# Nanobody substitutions against a Phycisphaerae FeoA-like protein

A lysine on a helix of the target stood out in the binding site, where it met both aromatic and acidic side chains of the starting nanobody. The target was a ferrous iron transporter FeoA-like domain-containing protein from Phycisphaerae. Every structure and outcome described here was computed, and none was measured.

Target sequence: MFSDDVYCVKDSIMQTNKETQSMPLIQVPAGKTVEVVFIDAGHGLKNRLASMGVLSHSTFKVLRNEGAGRLIVGIKNSKVVIGRGASGKIFVRECE

Starting nanobody: QVQLQESGGGLVQAGGSLRLSCAASGRTFSIYWMGWFRQAPGKEREFVAAVRWRGGRTYNADSVKGRFTISRDNAKNTVSLQMNSLKPEDTAVYYCAAFEDGPSDDSGYLYWGQGTQVTVSS

Numbering ran sequentially along each chain, without an antibody scheme. The nanobody's Tyr32, Phe99 and Asp101 surrounded that lysine, target Lys89. Its CDR3 also formed salt bridges with target Arg48 and Arg70, its CDR2 met target Phe38 and Asp40, and its framework rested against target Pro24 and Gln27.

A script chose the substitutions, all in the nanobody. Each variant was built from and compared with the parent, meaning the best design up to that point.

## 1. p.Gly55Ser + p.Ser104Asp + p.Ser107Thr

Gly55 in CDR2 had no lasting target contact, while Ser104 and Ser107 in CDR3 only grazed target Gly85. The variant ranked better and became the parent. The new residues made the same marginal contacts, which neither explained the gain nor singled out a substitution.

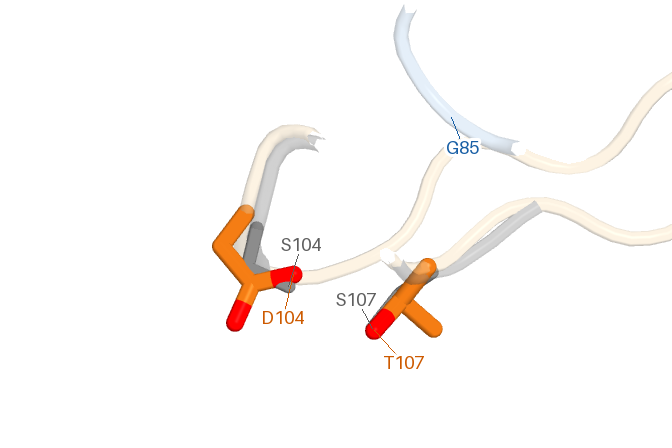
The p.Ser104Asp + p.Ser107Thr substitutions near target Gly85, with old side chains gray, new ones orange and target residues blue. These views use one predicted model apiece and draw its polar contacts as dashes; the text follows the consensus of the predictions, so the two can differ.

## 2. p.Tyr59Phe + p.Phe99Tyr

Tyr59 in CDR2 lay against target Phe38, Asp40 and Phe91 and hydrogen-bonded to Asp40. Phe99 in CDR3 covered target Ile26, Gly85, Gly88 and Lys89. Predicted affinity was far lower. Phe59 kept the packing without the hydrogen bond, while Tyr99 left Lys89 and bonded to the target backbone at Arg84 and Gly85. Removing one hydroxyl, adding the other, or both could have been responsible.

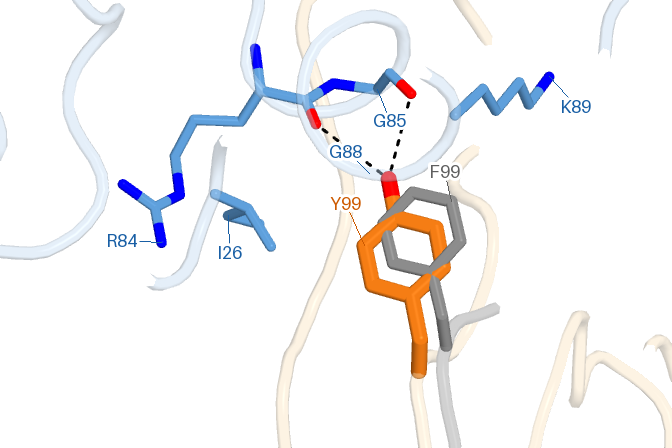
Close-up of p.Phe99Tyr with target Ile26, Arg84, Gly85, Gly88 and Lys89.

## 3. p.Asp101Trp + p.Asp106Asn

These CDR3 aspartates formed salt bridges with target Lys89 and Arg70, respectively. The predicted effect was strongly negative, and the nanobody could not be placed reliably. Lost charge pairing was a plausible cause, as was the bulk of tryptophan.

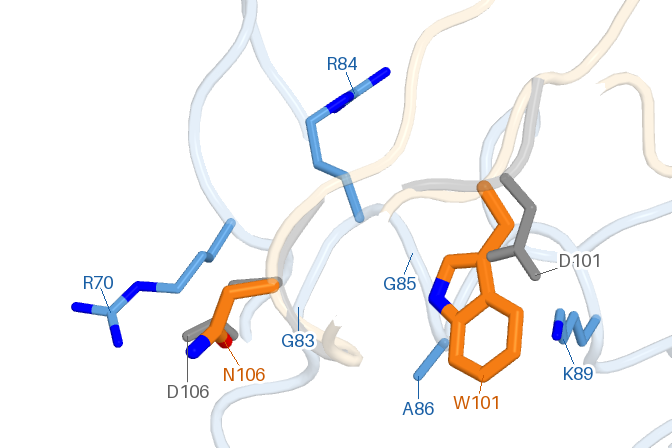
The p.Asp101Trp + p.Asp106Asn substitutions with target Arg70, Lys89 and Gly83 to Ala86.

## 4. p.Asp106Leu

Asp106 in CDR3 paired with target Arg70. With leucine there, predicted affinity was higher, and this variant became the parent. Leu106 exchanged the salt bridge for a backbone hydrogen bond with target Arg84. In CDR2, Arg57 gained a bond to the backbone of target Asn17, and Thr58 paired its backbone with target Lys18 and Thr20. The benefit may have come from these distant contacts more than from the leucine side chain.

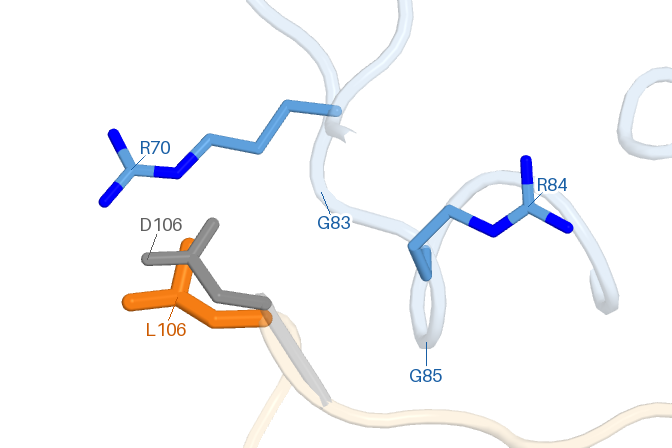
Close-up of p.Asp106Leu with target Arg70 and Gly83 to Gly85.

## 5. p.Tyr32Asn + p.Arg52Glu + p.Tyr59Gln

Tyr32 in CDR1 bonded to the backbone of target Asp40, which also made a salt bridge with Arg52 and a hydrogen bond with Tyr59, both in CDR2. The variant ranked far worse and gave no dependable model of the complex. Glu52 probably brought a repelling charge toward Asp40, and the amides offered less packing surface than the rings.

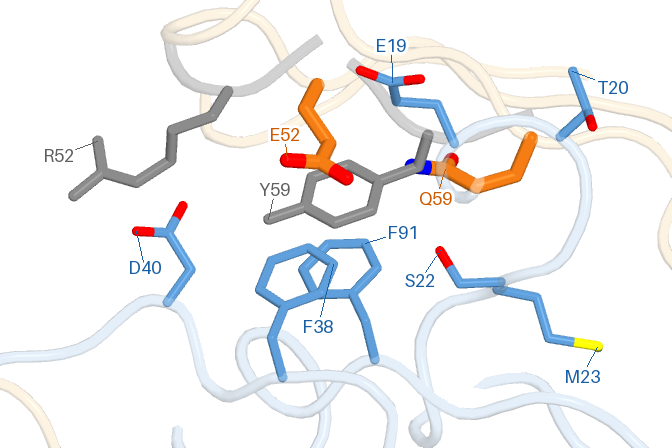
The p.Arg52Glu + p.Tyr59Gln substitutions with target residues including Thr20, Phe38, Asp40 and Phe91.

## 6. p.Arg57Val + p.Thr107Gln + p.Gly108Gln

Arg57 in CDR2 bonded to target Asn17 and Thr20 and leaned on Phe38. In CDR3, Thr107 and Gly108 brushed target Arg84 and Gly85. Predicted affinity was much lower. None of the new residues held a target contact, the nanobody shifted, and its Thr58 lost the backbone bond with target Lys18. Valine's short, nonpolar side chain may have contributed.

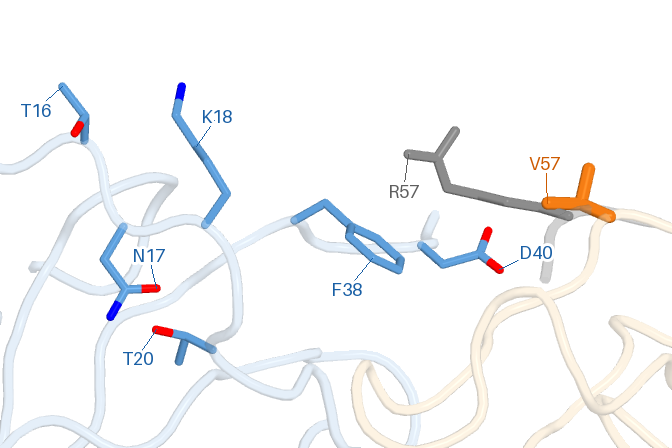
Close-up of p.Arg57Val with target residues including Asn17, Thr20 and Phe38.

## 7. p.Tyr109Thr

Tyr109 in CDR3 made no consistent contact with the target. Its replacement had a large negative predicted effect. Thr109 made none either, but nanobody Arg57 and Thr58 lost bonds to target Asn17, Lys18 and Thr20, while Asp105 gained a salt bridge to target Lys89. The ring may have supported the shape of CDR3 and thereby the seating of the whole nanobody.

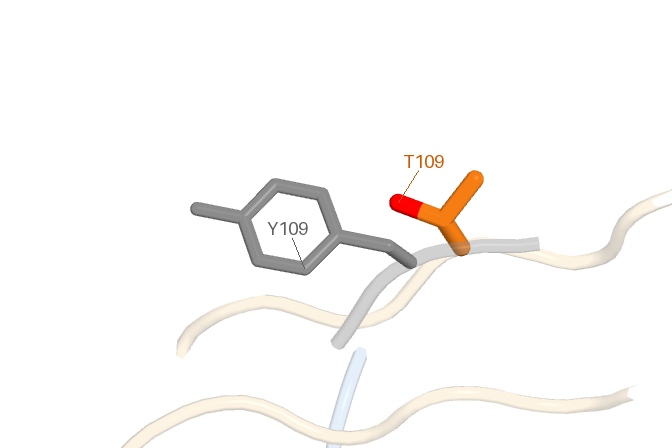
Close-up of p.Tyr109Thr, with no target residue near enough to draw.

## 8. p.Gly108Pro + p.Leu110Thr

Near the end of CDR3, Gly108 skimmed target Arg84 and Gly85, and Leu110 rested on target Gln27. This pair ranked far worse, leaving the binding geometry uncertain. Proline may have blocked a backbone turn open to glycine, and threonine offered less nonpolar surface than leucine.

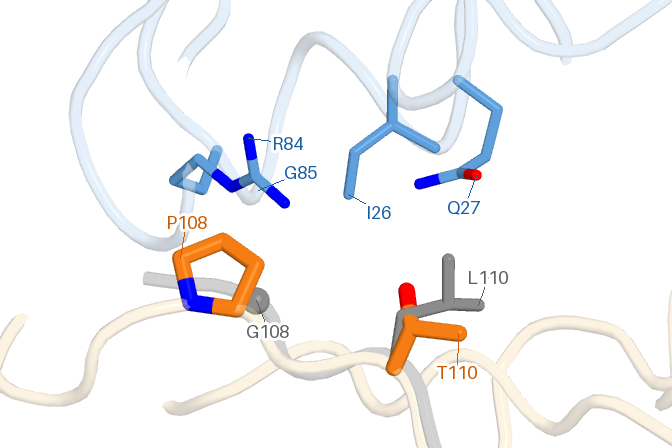
The p.Gly108Pro + p.Leu110Thr variant laid onto the parent's pose, with target Ile26, Gln27, Arg84 and Gly85.

## 9. p.Tyr32Pro + p.Phe99Asp

Tyr32 in CDR1 touched target Asp40 and Lys89, and Phe99 in CDR3 lay over target Ile26, Gly85, Gly88 and Lys89. Predicted affinity was far lower, and no trustworthy pose emerged. Glycines leave a flat helix face that suits a ring, so burying a charge there was probably costly. Proline could also have distorted CDR1.

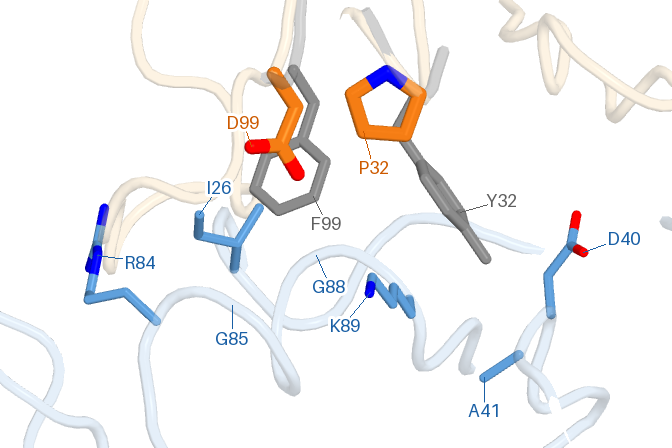
The p.Tyr32Pro + p.Phe99Asp variant laid onto the parent's pose, with target residues including Ile26, Asp40, Gly88 and Lys89.

## 10. p.Tyr59Leu + p.Leu106Asn + p.Thr107Phe

Tyr59 contacted target Thr20, Phe38, Asp40 and Phe91. In CDR3, Leu106 bonded to the backbone of target Arg84, and Thr107 made only glancing contact. The result ranked far worse. Leu59 retained just Phe38 and Phe91, Asn106 lost the backbone bond, and Phe107 gained one with target Gly85. Nanobody Arg57 also lost contacts, suggesting that a loosened CDR2 outweighed the gains.

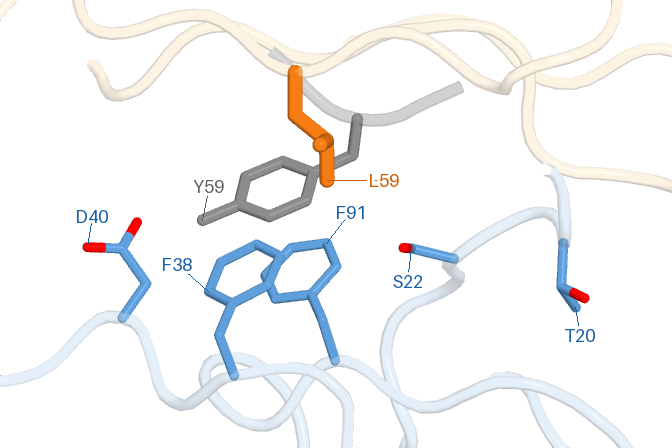
Close-up of p.Tyr59Leu with target Thr20, Ser22, Phe38, Asp40 and Phe91.

## 11. p.Ser30Gly + p.Leu106Asp

Ser30 in CDR1 had no regular target partner, and Leu106 shared a backbone bond with target Arg84. The predicted effect was negative. Asp106 recovered its salt bridge to target Arg70, but CDR2 lost bonds to target Asn17, Lys18 and Thr20. This looked like variant 4 in reverse, although Gly30 could have played a part.

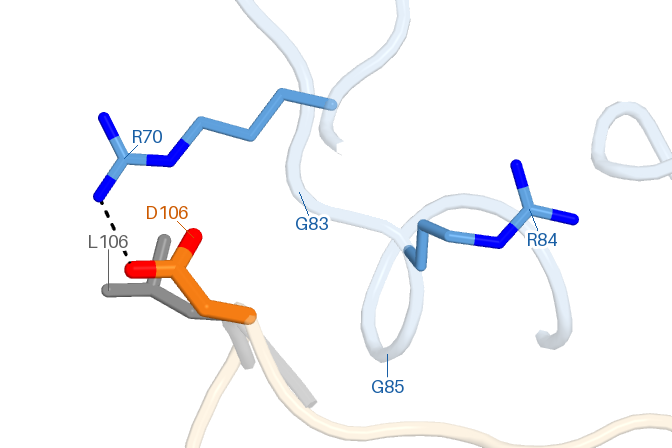
The p.Leu106Asp substitution with target Arg70 and Gly83 to Gly85.

## 12. p.Tyr59Phe

Tyr59 sat among target Thr20, Phe38, Asp40 and Phe91, hydrogen-bonded to Asp40. Removing only its hydroxyl left predicted affinity far lower. Phe59 touched Phe38 alone, and nanobody Arg57 lost its hydrogen bonds. The hydroxyl apparently anchored the ring and helped position CDR2, and its loss could have sufficed to explain variant 2.

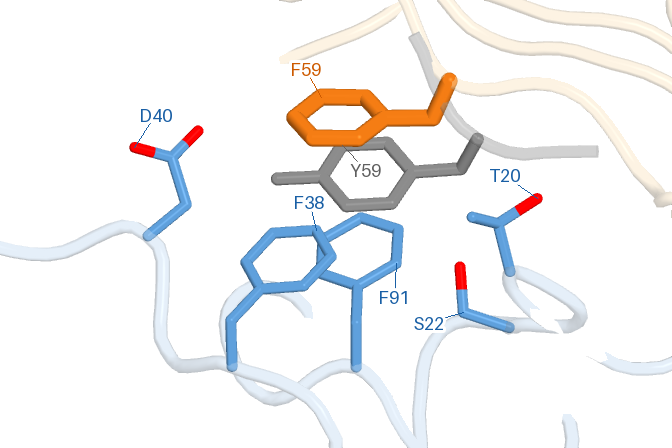
Close-up of p.Tyr59Phe with target Thr20, Ser22, Phe38, Asp40 and Phe91.

## 13. p.Tyr59His + p.Asp105Thr + p.Gly108Glu

Tyr59 bonded to target Asp40, and Gly108 grazed target Arg84 and Gly85. Asp105 in CDR3 touched target Leu45, paired with Arg48 and made backbone bonds with Gly85 and Ala86. The variant ranked far worse, with no reliable placement. Histidine's shorter reach or the missing charge at position 105 might have mattered, but the causes were not separable.

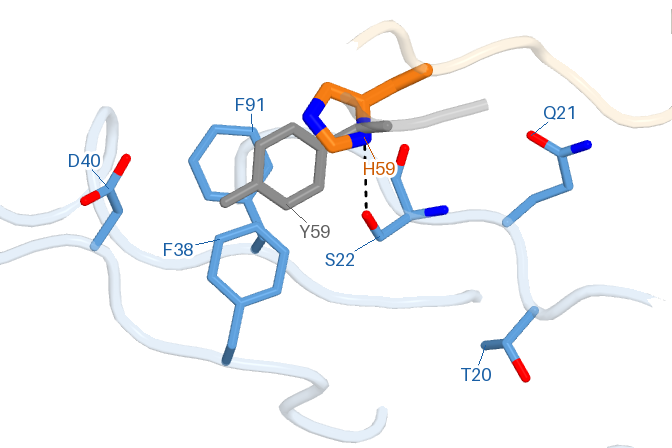
The p.Tyr59His substitution with target residues including Thr20, Phe38, Asp40 and Phe91.

## 14. p.Phe29Ser + p.Asp101Glu

Phe29 in CDR1 had no lasting target contact, and Asp101 in CDR3 paired with target Lys89. A strongly negative predicted effect followed. Ser29 stayed off the target and Glu101 kept the salt bridge, but nanobody Arg57 and Lys65 lost bonds to target Asn17 and Gln21, respectively. These modest changes did not readily explain so large a drop.

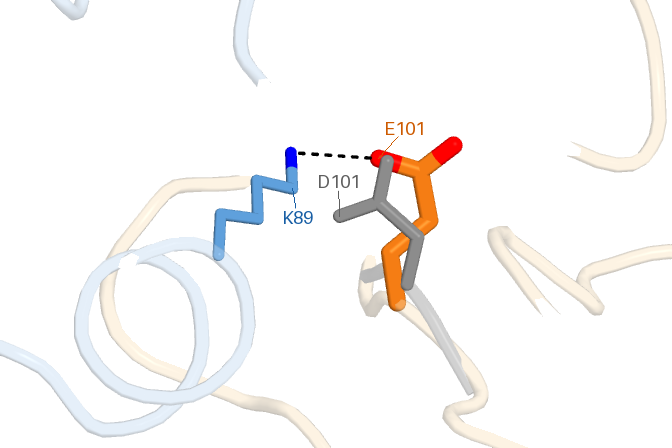
Close-up of p.Asp101Glu with target Lys89.

## 15. p.Phe29Ser

Phe29, which lay outside the interface, was replaced alone. Predicted affinity was essentially unchanged, and the parent was kept. Ser29 found no target partner, although nanobody Trp33 lost contact with target Phe91. The drop in variant 14 therefore seemed to require Glu101, alone or together with Ser29.

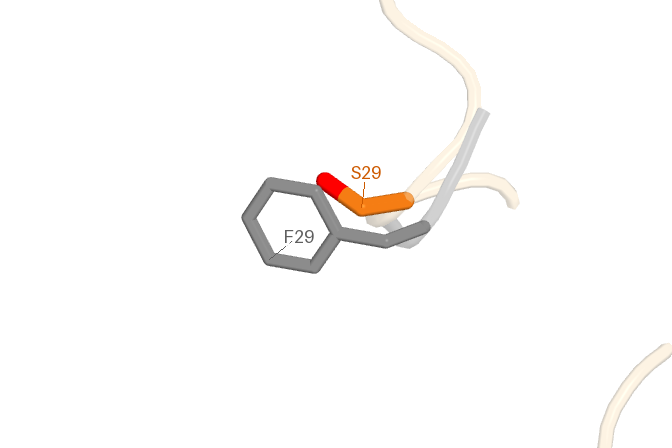
Close-up of p.Phe29Ser, with no target residue within drawing range.

## 16. p.Tyr59Phe + p.Asp105Asn

Tyr59 hydrogen-bonded to target Asp40, while Asp105 engaged target Arg48 and the backbone of Gly85 and Ala86. This variant ranked worse. In a shifted pose, Phe59 lacked the hydrogen bond, and Asn105 kept the backbone bonds but traded Arg48 for a hydrogen bond to target Lys89. The loss was milder than with p.Tyr59Phe alone, so asparagine may have partly compensated.

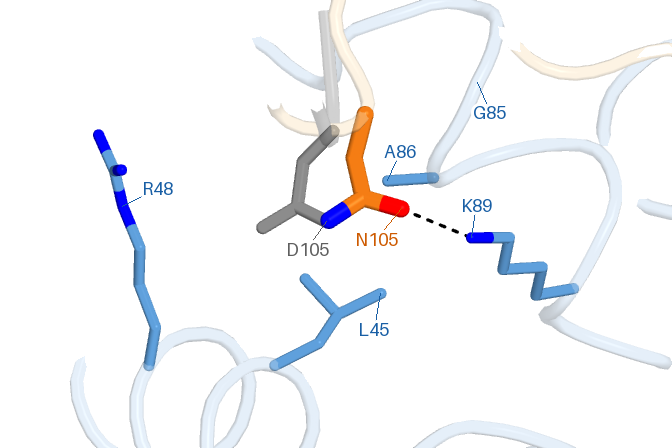
The p.Asp105Asn substitution with target Leu45, Arg48, Gly85, Ala86 and Lys89.

## 17. p.Thr58Pro

Thr58 in CDR2 paired its backbone with target Lys18 and Thr20. Predicted affinity was much lower with proline. Pro58 held no target contact, and neighbouring Arg57 lost its hydrogen bonds. Proline lacks an amide hydrogen and restricts the backbone, which probably prevented this strand-like pairing.

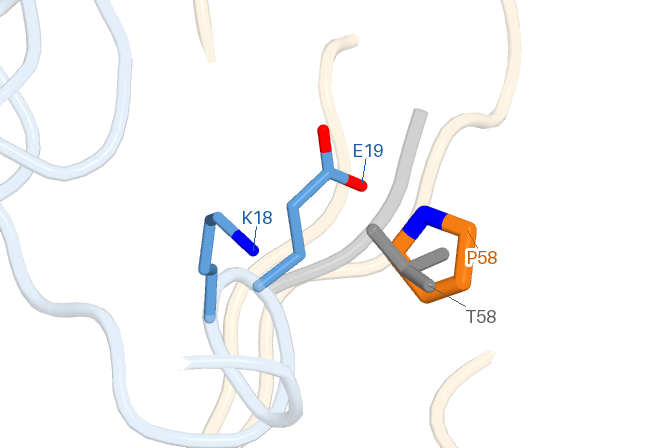
Close-up of p.Thr58Pro with target Lys18 and Glu19.

## 18. p.Asp101Ser + p.Leu110Ala

In CDR3, Asp101 formed a salt bridge with target Lys89, and Leu110 lay against target Gln27. The predicted effect was large and negative. Ser101 offered Lys89 only a hydrogen bond, Ala110 scarcely reached Gln27, and the nanobody moved, losing Arg57 contacts. Either smaller side chain could have loosened the fit.

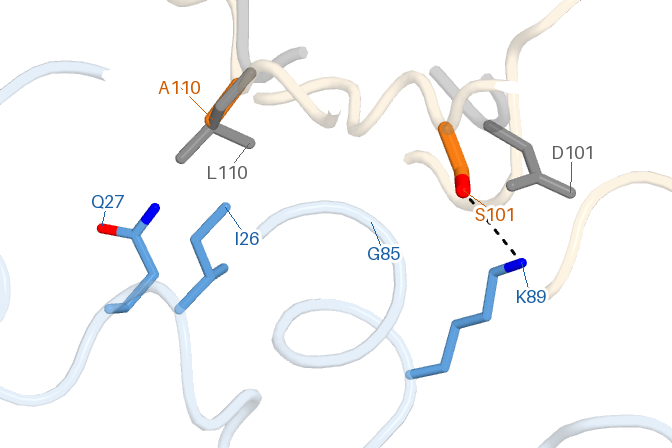
The p.Asp101Ser + p.Leu110Ala substitutions with target Ile26, Gln27, Gly85 and Lys89.

## 19. p.Asp101Glu + p.Leu106Asp

Asp101 paired with target Lys89, and Leu106 bonded to the backbone of target Arg84. The variant ranked better and was carried forward. Glu101 both packed against Lys89 and kept the salt bridge, while Asp106 regained target Arg70, this time with the backbone pairing of nanobody Thr58 intact. Each substitution had appeared in a poorer variant (14 and 11), so they seemed to depend on each other. Glutamate's extra reach may have let CDR3 satisfy both charges without displacing CDR2.

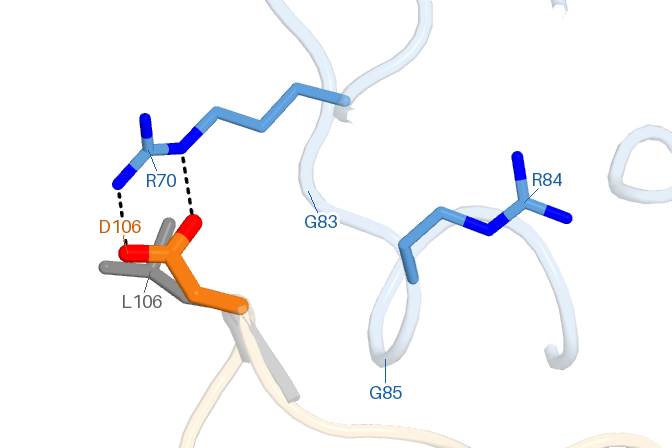
Close-up of p.Leu106Asp with target Arg70 and Gly83 to Gly85.

## The best design

Variant 19 was the best overall and ranked far better than the starting nanobody, with a confidently predicted interface. It carried p.Gly55Ser + p.Asp101Glu + p.Ser104Asp + p.Ser107Thr, position 106 having returned to aspartate.

Final sequence: QVQLQESGGGLVQAGGSLRLSCAASGRTFSIYWMGWFRQAPGKEREFVAAVRWRSGRTYNADSVKGRFTISRDNAKNTVSLQMNSLKPEDTAVYYCAAFEEGPDDDTGYLYWGQGTQVTVSS

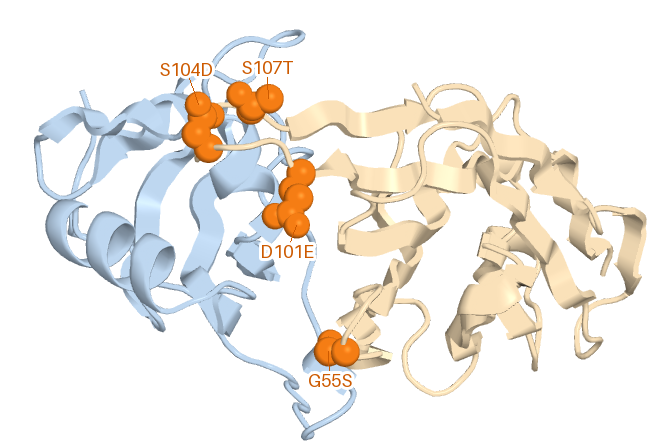
The whole final complex, with the target pale blue, the nanobody pale orange and side chains that differed from the start as orange spheres.

## What the predictions favored

In CDR2, the predictions favored tyrosine at position 59, with its ring against target Phe38 and Phe91 and its hydroxyl at Asp40. They also favored a backbone at position 58 free to pair with target Lys18 and Thr20. The best design kept nanobody Arg52 opposite target Asp40 and Arg57 at target Thr20, though neither was replaced alone.

In CDR3, the preferred arrangement set acids against the target's basic residues: Glu101 at Lys89, Asp105 at Arg48 and Asp106 at Arg70. Positions 101 and 106 were best chosen together, since leucine outranked aspartate at 106 when position 101 was aspartate. Aromatic Tyr32 and Phe99 against the target helix, and nonpolar Leu110 at target Gln27, also appeared useful, on the evidence of combined substitutions only.

The predictions disfavored removing the Tyr59 hydroxyl, placing proline at 58, and shrinking Tyr109 to threonine despite its lack of direct contact. Every variant without an acid at 101 also ranked far worse. Substitutions in CDR3 repeatedly altered the contacts of CDR2, so the favored designs were those that kept both loops seated at once.